# Antibody substitutions against a polyketide cyclase/dehydrase

The target is a polyketide cyclase/dehydrase from Hyphomicrobiales: MTIYKSRIIPVSIDRDWREVYDFASIPENFQRWAAGLGRRFEQSGEEWTAEDPDGRLIRIRFSRPNEFGVLDHIVFIEEKETRNAVRVVPNGTGAEVMFTLLKAPEMKDETFAADAAAVGRDLHALKALLER

The starting Fv, with heavy (HC) and light (LC) chains each numbered sequentially: VH: EVQLQESGPSLVKPSQTLSLTCSVTGDSVTSDPSSWIRKFPGNKLEYMGYIDEEGDTGYHPSLKSRISITRDTSKNQYYLQLNSVTTEDTATYYCARDYLAYWGQGTSVTVSS VL: DIVLTQSPATLSVTPGDSVSLSCRASQSIGIRLHWYQQKSHESPRLLIKYADNLESGIPSRFSGSGSGTDFTLSINSVETEDFGMYFCQQSYSEPLTFGGGTKLEIK

This is the structural model for those sequences.
């Protein structure tokens, strides 16, 4: 069994954590703060789909609404599955959103760093939308 | 308040290495990604690269073979090293943090024989 | 690379006029478009983040709008301190890129 290198990428949001969860847990809102969805982000059964610029199908399976601050989702591109663990917790009168990024063994360090940077930009976009 | 200050030489000869320092006050150099940007004569801005909270780096593809961004957490500084400069590297160099919300004042660098 | 095209290149106005500056992206970037002002001999100053979110300390005469590929920075009643360069910047994908700028100058 192998334990992958991990990195927790956080953002603090000056807004009640339940409001943060409510916004971020709605799949329609995901494209407003997360990059990389291309176009035609639409519901398809229990999944959501989009097309990247090359016409490849992106499928996303979101966690069901819950009381525990869980925003986990699974992204499928072609044969690859990426599981993203995301949590929202109280932080004083506000919220802390935490994205756990895992480095697959075949992934290069520079790809992992680029993924972490992209997640950081997504979380800061979420912060910007919610602190308006 | 977060403050950023660039320092380094204003004149560098072609083929030499340009070395710049960004001194950070009011925040830890490890709390946000730290970036370098340059502005060429003619008002063109180029994002050069970053060093993130974990010390991992990302560089503009056109600079990747000759750029290095590093940091010293004990001095709360981060650095730009650009190897084998040419006159086309003449620019004003800025450090920036917090997703480009905070910028230093800039330092003008001329590459000339 | 995502290309940001700003227009016009130069905008000549009289103080008190209201103006709009355009930035167009070569592909959709959602709301990941930010606006900067740079006056002579100064560093860039963040005005608007994420298309329409006014940065703290920036006068309310500045506003932003747009999403996807078309973005606008508006200045209601230009003041003499507003003359200078304006740049847009995208944070959707690496490499992060800037527009070519719009010079706002006195008529």
């Amino acid at each position: 069994m192998t334990i992958y290198k991990s990195r927790i990428i956080p953002v603090s949001i000056d807004r009640d954590w339940r409001e943060v969860y409510d916004f971020a847990s709605i799949p329609e809102n995901f494209q407003r703060w997360a990059a990389g969805l291309g176009r035609r982000f639409e519901q398809s059964g229990e999944e959501w789909t989009a097309e990247d610029p090359d016409g490849r199908l992106i499928r996303i399976r979101f966690s069901r609404p819950n009381e525990f601050g869980v925003l986990d989702h699974i992204v499928f591109i072609e044969e690859k599955e990426t599981r993203n663990a995301v949590r929202v917790v109280p932080n004083g009168t506000g919220a802390e959103v935490m994205f756990t990024l895992l480095k697959a063994p075949e992934m290069k360090d520079e790809t992992f760093a680029a993924d972490a940077a992209a997640v950081g930009r997504d979380l800061h976009a979420l912060k910007a939308l919610l602190e308006r | 308040e977060v403050q950023l200050q660039e320092s380094g030489p204003s004149l560098v000869k072609p083929s030499q290495t340009l070395s710049l320092t960004c001194s950070v006050t009011g925040d830890s150099v490890t709390s946000d990604p730290s970036s370098w940007i340059r502005k060429f004569p003619g008002n063109k801005l180029e994002y050069m690269g970053y060093i993130d909270e974990e010390g991992d780096t990302g560089y503009h593809p056109s600079l990747k073979s000759r750029i290095s961004i590093t940091r010293d957490t004990s001095k709360n500084q981060y650095y730009l090293q650009l190897n084998s400069v040419t006159t086309e590297d003449t620019a004003t160099y800025y450090c920036a943090r917090d997703y480009l919300a905070y910028w230093g004042q800039g330092t003008s660098v001329t590459v000339s024989s | 690379d995502i290309v940001l095209t700003q227009s016009p290149a130069t905008l000549s106005v009289t103080p008190g006029d209201s103006v709009s500056l355009s930035c167009r992206a070569s592909q959709s970037i959602g709301i990941r478009l930010h606006w900067y002002q740079q006056k002579s001999h100064e560093s860039p100053r963040l005005l608007i983040k994420y298309a329409d979110n006014l940065e703290s300390g920036i006068p309310s005469r500045f506003s932003g709008s747009g999403s996807g590929t078309d973005f606008t920075l508006s200045i209601n009643s230009v003041e003499t301190e507003d003359f200078g360069m304006y740049f847009c910047q995208q944070s959707y994908s690496e490499p992060l890129t800037f527009g070519g700028g719009t010079k706002l100058e006195i008529k």

Every structure and outcome here reflects a computer's prediction of the interface, and none is a laboratory measurement.

## LC R32F

LC R32 forms a salt bridge with target D122, hydrogen-bonds to the W33 backbone and touches A35, but lies near the positive R121. What does phenylalanine do here?

Result: The mutant scores far below the parent, the starting design. No reliable complex emerges, perhaps because a ring alone cannot make up for the lost polar bonds.

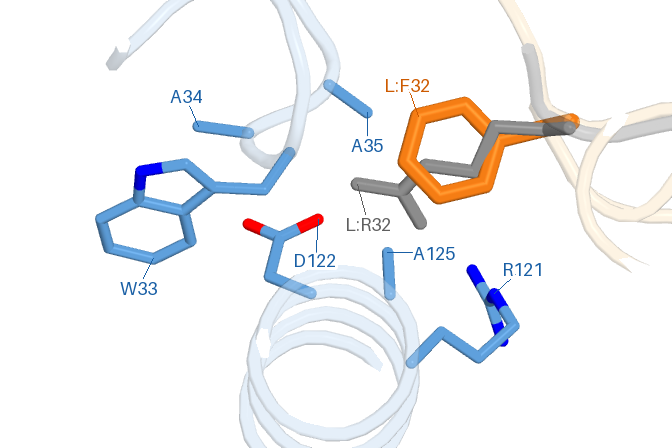
LC R32F overlaid on the parent's pose, with the old side chain gray, the new one orange, and target residues including W33, R121 and D122 blue. These views use one predicted model apiece and draw its polar contacts as dashes; only those that persist from model to model count as bonds in the text.

## LC Y50V + LC D52N

In CDR-L2, LC Y50 rests on target A125 and A128, while LC D52 pairs with target R132. What follows from shrinking one and neutralizing the other?

Result: The pair is computed to be strongly unfavorable, and the antibody's placement becomes uncertain. Lost packing, lost charge or both could be responsible.

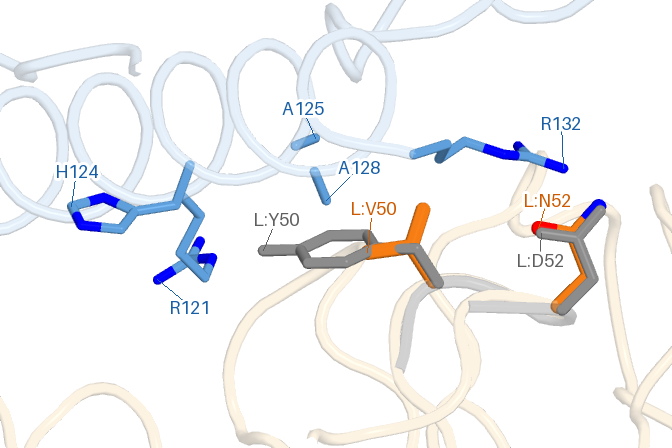
LC Y50V + LC D52N overlaid on the parent's pose, near target A125, A128 and R132.

## LC N53I

LC N53 hydrogen-bonds to the backbone of target A128 and touches R132. How does a hydrocarbon side chain compare?

Result: Isoleucine is expected to enhance affinity greatly, and this mutant becomes the parent. LC I53 lies against target A128 and R132, while LC Y50 gains a hydrogen bond to target H124. Alanine's methyl group and arginine's aliphatic stem probably suit a nonpolar partner.

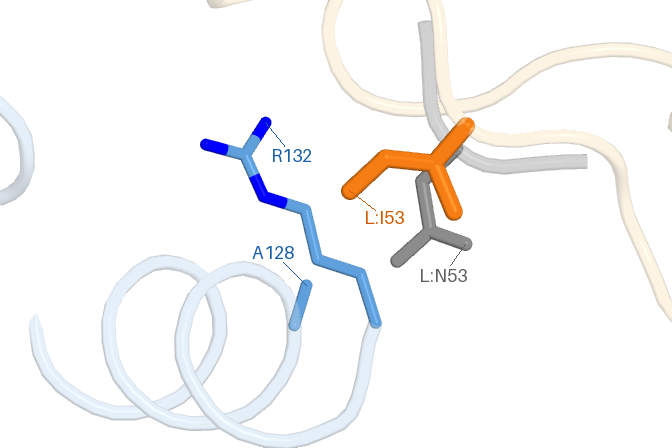
LC N53I beside target A128 and R132.

## HC Y99Q + LC I53D

HC Y99, in CDR-H3, covers target G120, R121 and H124, and LC I53 meets target A128 and R132. How do glutamine and aspartate fare in their places?

Result: The mutant scores far below the parent, with no dependable binding mode. Both substitutions remove nonpolar surface, a plausible cost, though their effects cannot be separated.

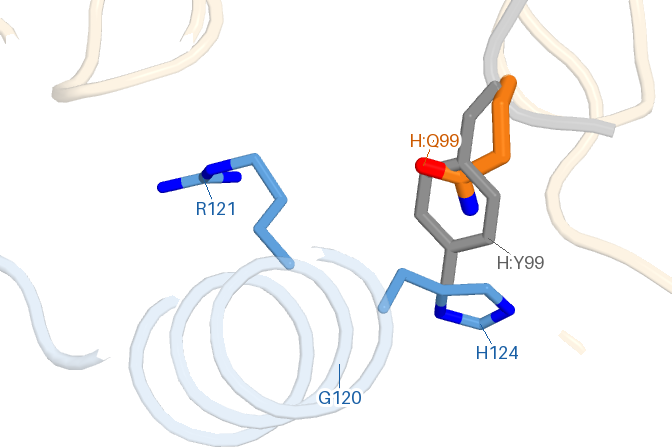
HC Y99Q beside target G120, R121 and H124.

## LC I31L

LC I31, in CDR-L1, touches target L129. What happens when leucine moves the side chain's branch outward by one carbon?

Result: A large reduction in affinity is expected. The complex is too uncertain to show why, but shape seems to matter in this parent, since the two residues are similarly hydrophobic.

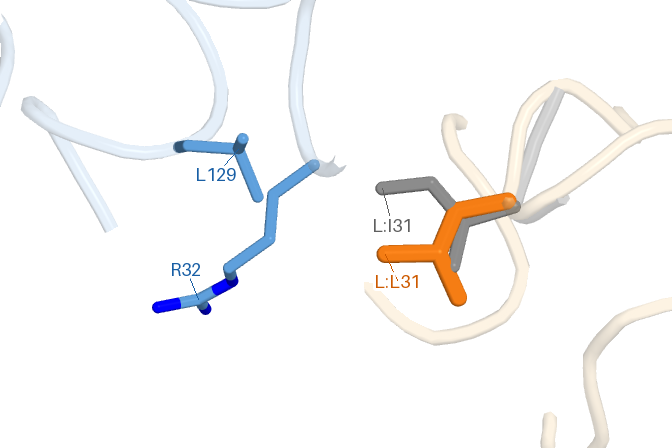
LC I31L overlaid on the parent's pose, near target R32 and L129.

## LC Y92W

LC Y92, in CDR-L3, sits against A35 in a target loop. What does a larger ring do?

Result: Tryptophan is computed to be unfavorable. The antibody adopts a different pose, in which LC W92 only grazes target D16, R18, E19 and D22. The indole may be too bulky for the original site.

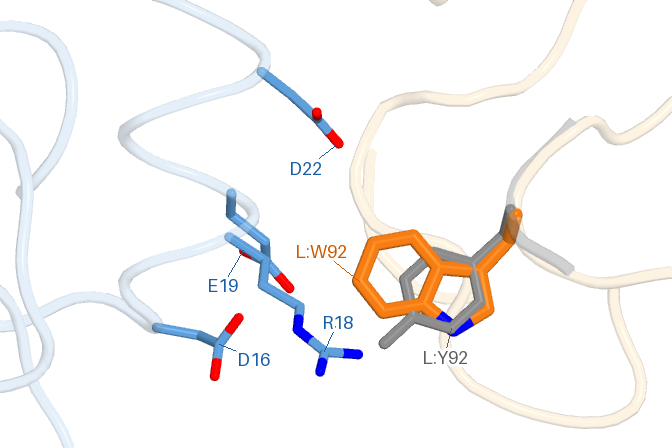
LC Y92W near target D16, R18, E19 and D22, with the parent overlaid on the mutant's pose.

## LC R32F

With LC I53 present, LC R32 still bonds to target D122 and the W33 backbone, lies near R121, and touches A35 and A125. How does phenylalanine fare in this setting?

Result: It again scores far below the parent and yields no trustworthy placement. The isoleucine apparently cannot offset the loss of arginine's bonds.

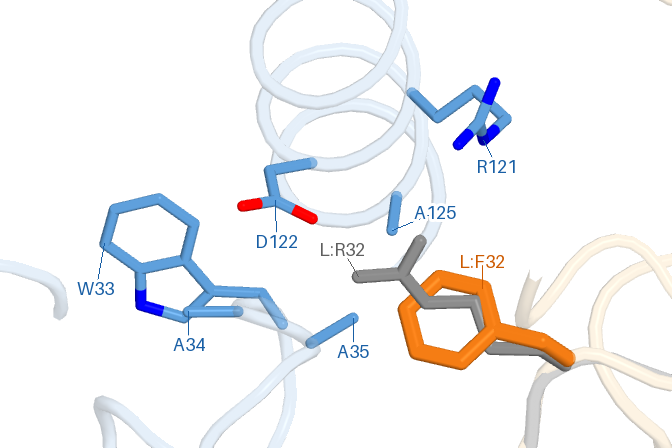
LC R32F overlaid on the parent's pose, near target W33, A35, D122 and A125.

## HC Y50F + HC Y99K

HC Y50, in CDR-H2, touches target A117, and HC Y99 lies on target G120, R121 and H124. What if the first loses its hydroxyl and the second becomes lysine?

Result: Together they are expected to reduce affinity sharply, and no clear pose forms. Lysine removes a ring and may repel target R121, but neither substitution is tested alone.

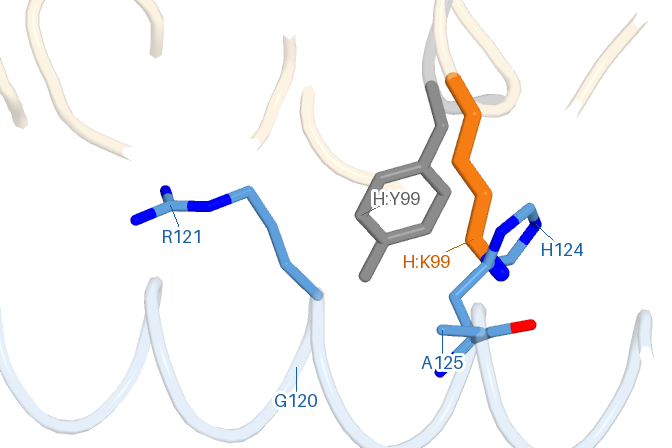
HC Y99K overlaid on the parent's pose, near target G120, R121 and H124.

## HC D56R

HC D56, in CDR-H2, forms a salt bridge with target R7 and touches A113. What does reversing its charge do?

Result: The reversal is computed to be highly unfavorable. The docking becomes unreliable, most likely because attraction to target R7 turns into repulsion.

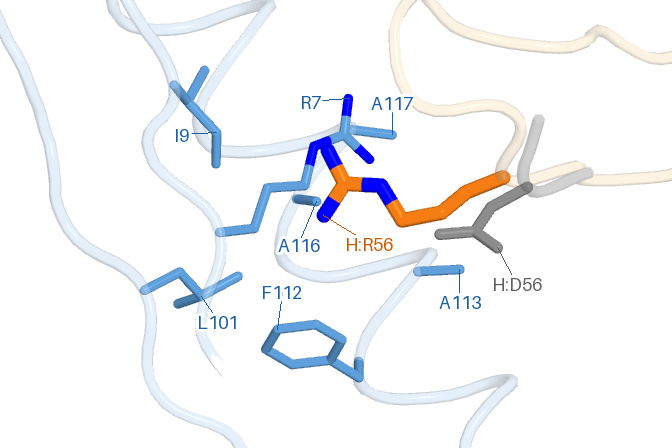
HC D56R overlaid on the parent's pose, near target R7, F112 and A113.

## HC Y50P

HC Y50 rests its ring on target A117. What happens with a compact, rigid proline there?

Result: The mutant scores above the parent and replaces it. HC P50 makes no lasting target contact, but HC Y99 gains a hydrogen bond to the backbone of target G120, and LC Y50 to that of target A125. The benefit seems indirect, perhaps a change in how the antibody settles against this helix.

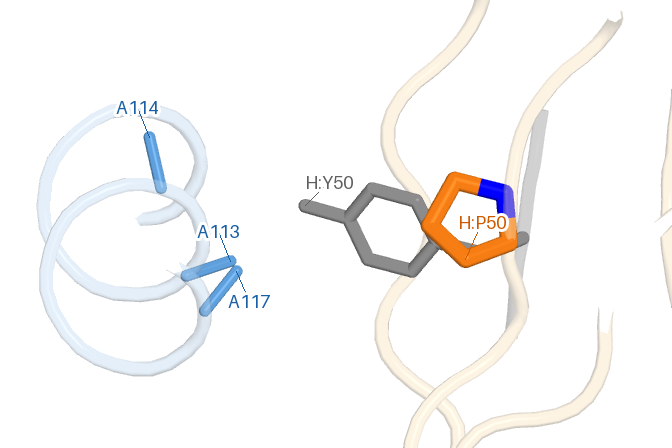
HC Y50P with target A113, A114 and A117.

## LC I31L + LC R32F

The parent now carries HC P50 and LC I53. LC I31 touches target L129, while LC R32 bonds to target D122 and the W33 backbone, touches A35 and lies near R121. What happens when both change together?

Result: The pair is computed to be favorable and is carried forward. LC L31 now touches target R32, LC F32 nestles against target W33, A34, A35 and A125, and LC Y92 gains hydrogen bonds to the backbone of target L37 and G38.

Nonpolar packing and relief of repulsion from target R121 may now outweigh the lost salt bridge. Each substitution scores poorly alone in earlier parents, so the gain could depend on their pairing, on HC P50 or on both.

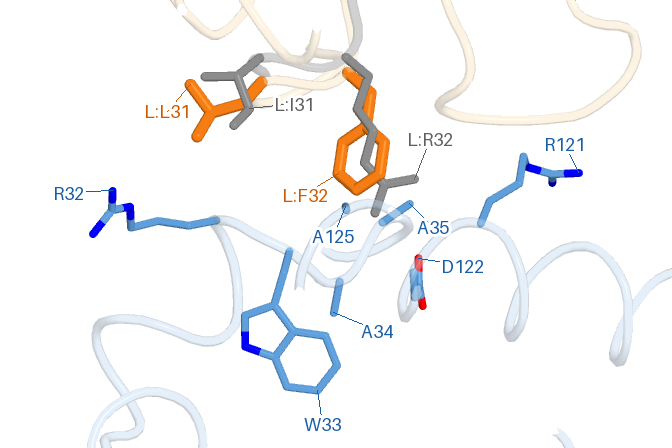
LC I31L + LC R32F with target R32, W33, A34, A35 and A125.

## HC P50Y

HC P50 has no stable contact with the target. What does restoring tyrosine do, now that CDR-L1 has changed?

Result: The reversion is expected to reduce affinity greatly, leaving no credible pose. Proline may support the way this parent sits on the target, though direct contacts do not explain it.

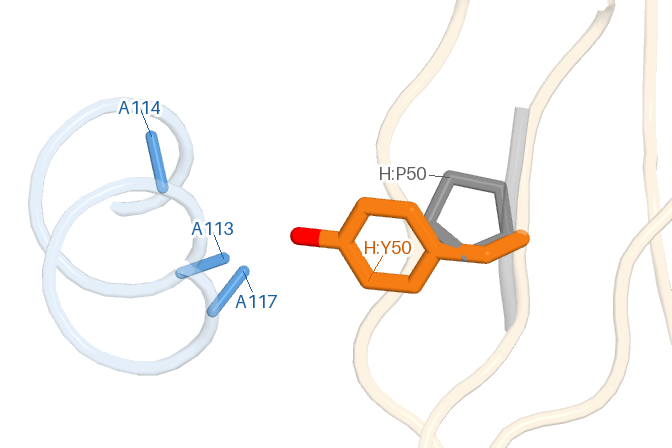
HC P50Y overlaid on the parent's pose, near target A113, A114 and A117.

## HC D32T + HC P50Y

Neither HC D32, in CDR-H1, nor HC P50 consistently touches the target. How does the reversion fare alongside threonine?

Result: This mutant scores far below the parent and cannot be placed reliably. Tyrosine alone behaves likewise, so threonine offers no evident rescue.

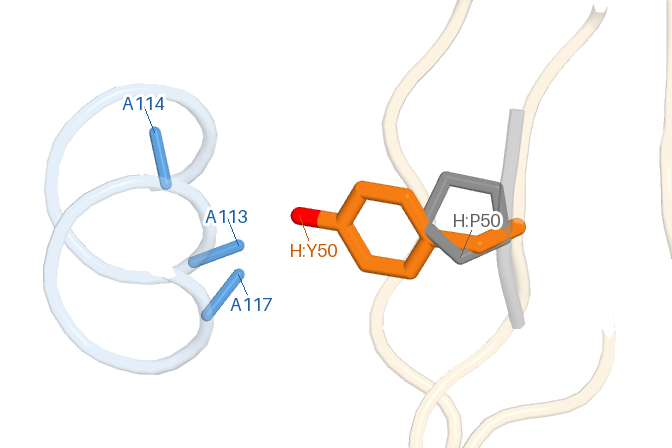
HC P50Y from the double mutant, overlaid on the parent's pose near target A113, A114 and A117.

## HC P50Y + HC A101E

HC A101, in CDR-H3, lacks a persistent target contact, as does HC P50. What if glutamate accompanies the reversion?

Result: The mutant scores about level with the parent, which is retained. HC Y50 touches target A117 again, while HC E101 finds no regular partner on the target. Glutamate appears to offset tyrosine's cost, by a route the contacts do not reveal.

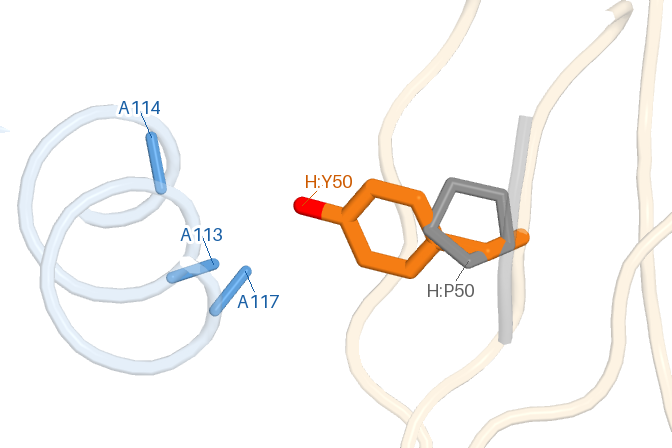
HC P50Y with target A113, A114 and A117.

## LC Y92F

LC Y92 lies against target A35 and G36 and hydrogen-bonds to the backbone of G36, L37 and G38. What follows from removing its hydroxyl?

Result: The substitution is computed to be roughly neutral, and the parent stays. LC F92 keeps only the contact with target A35, and LC L31 loses touch with target R32. A ring of suitable size seems to matter more here than the hydrogen bonds.

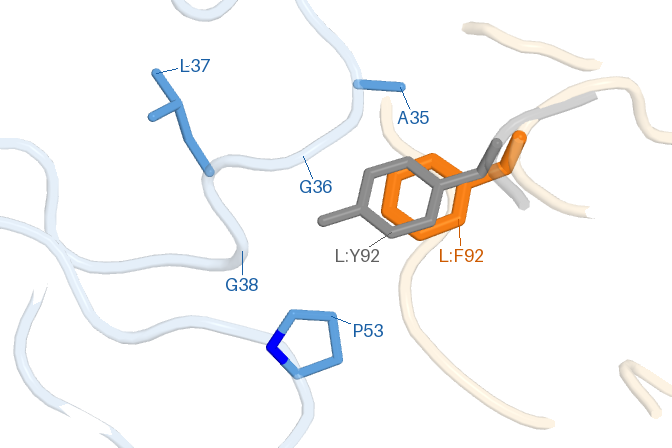
LC Y92F with target A35, G36, L37 and G38.

## HC Y50P + LC I31L + LC R32F + LC N53I

The best design carries these substitutions, scores far above the start and has a confidently predicted interface.

Its sequence: VH: EVQLQESGPSLVKPSQTLSLTCSVTGDSVTSDPSSWIRKFPGNKLEYMGPIDEEGDTGYHPSLKSRISITRDTSKNQYYLQLNSVTTEDTATYYCARDYLAYWGQGTSVTVSS VL: DIVLTQSPATLSVTPGDSVSLSCRASQSIGLFLHWYQQKSHESPRLLIKYADILESGIPSRFSGSGSGTDFTLSINSVETEDFGMYFCQQSYSEPLTFGGGTKLEIK

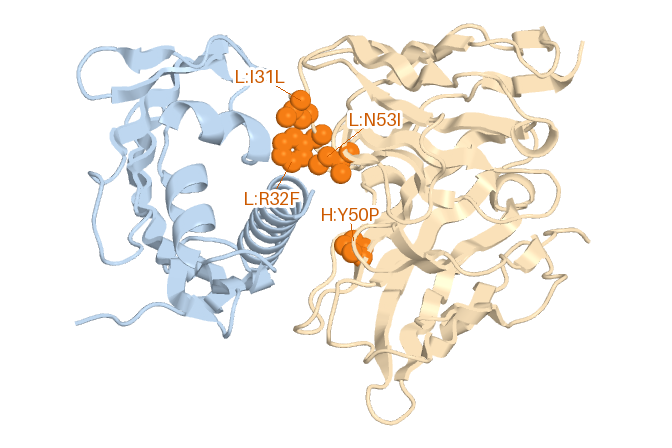
The whole final complex, with the target pale blue, the binder pale orange and the side chains that differ from the start as orange spheres.

What does this target want from a binder? The predictions favor acidic side chains facing its arginines: HC D52, E53 and D56 at target R7, LC E94 at target R121, and LC D52 at target R132. Along the target's helical surface from G120 to L129, they favor aromatic rings at HC 99 and LC 50 and a nonpolar residue at LC 53. Among these positions, only HC 56 and LC 53 are tested individually.

Around target R32 to G38, the predictions favor tyrosine or phenylalanine at LC 92, and LC L31 with LC F32 in a design that also carries HC P50. They argue against arginine at HC 56, tryptophan at LC 92, and combinations that strip rings or nonpolar surface from the helix contacts. They also favor keeping the CDR-L1 pair together with HC P50, since tyrosine at HC 50 is tolerated in that setting only in the mutant with HC E101.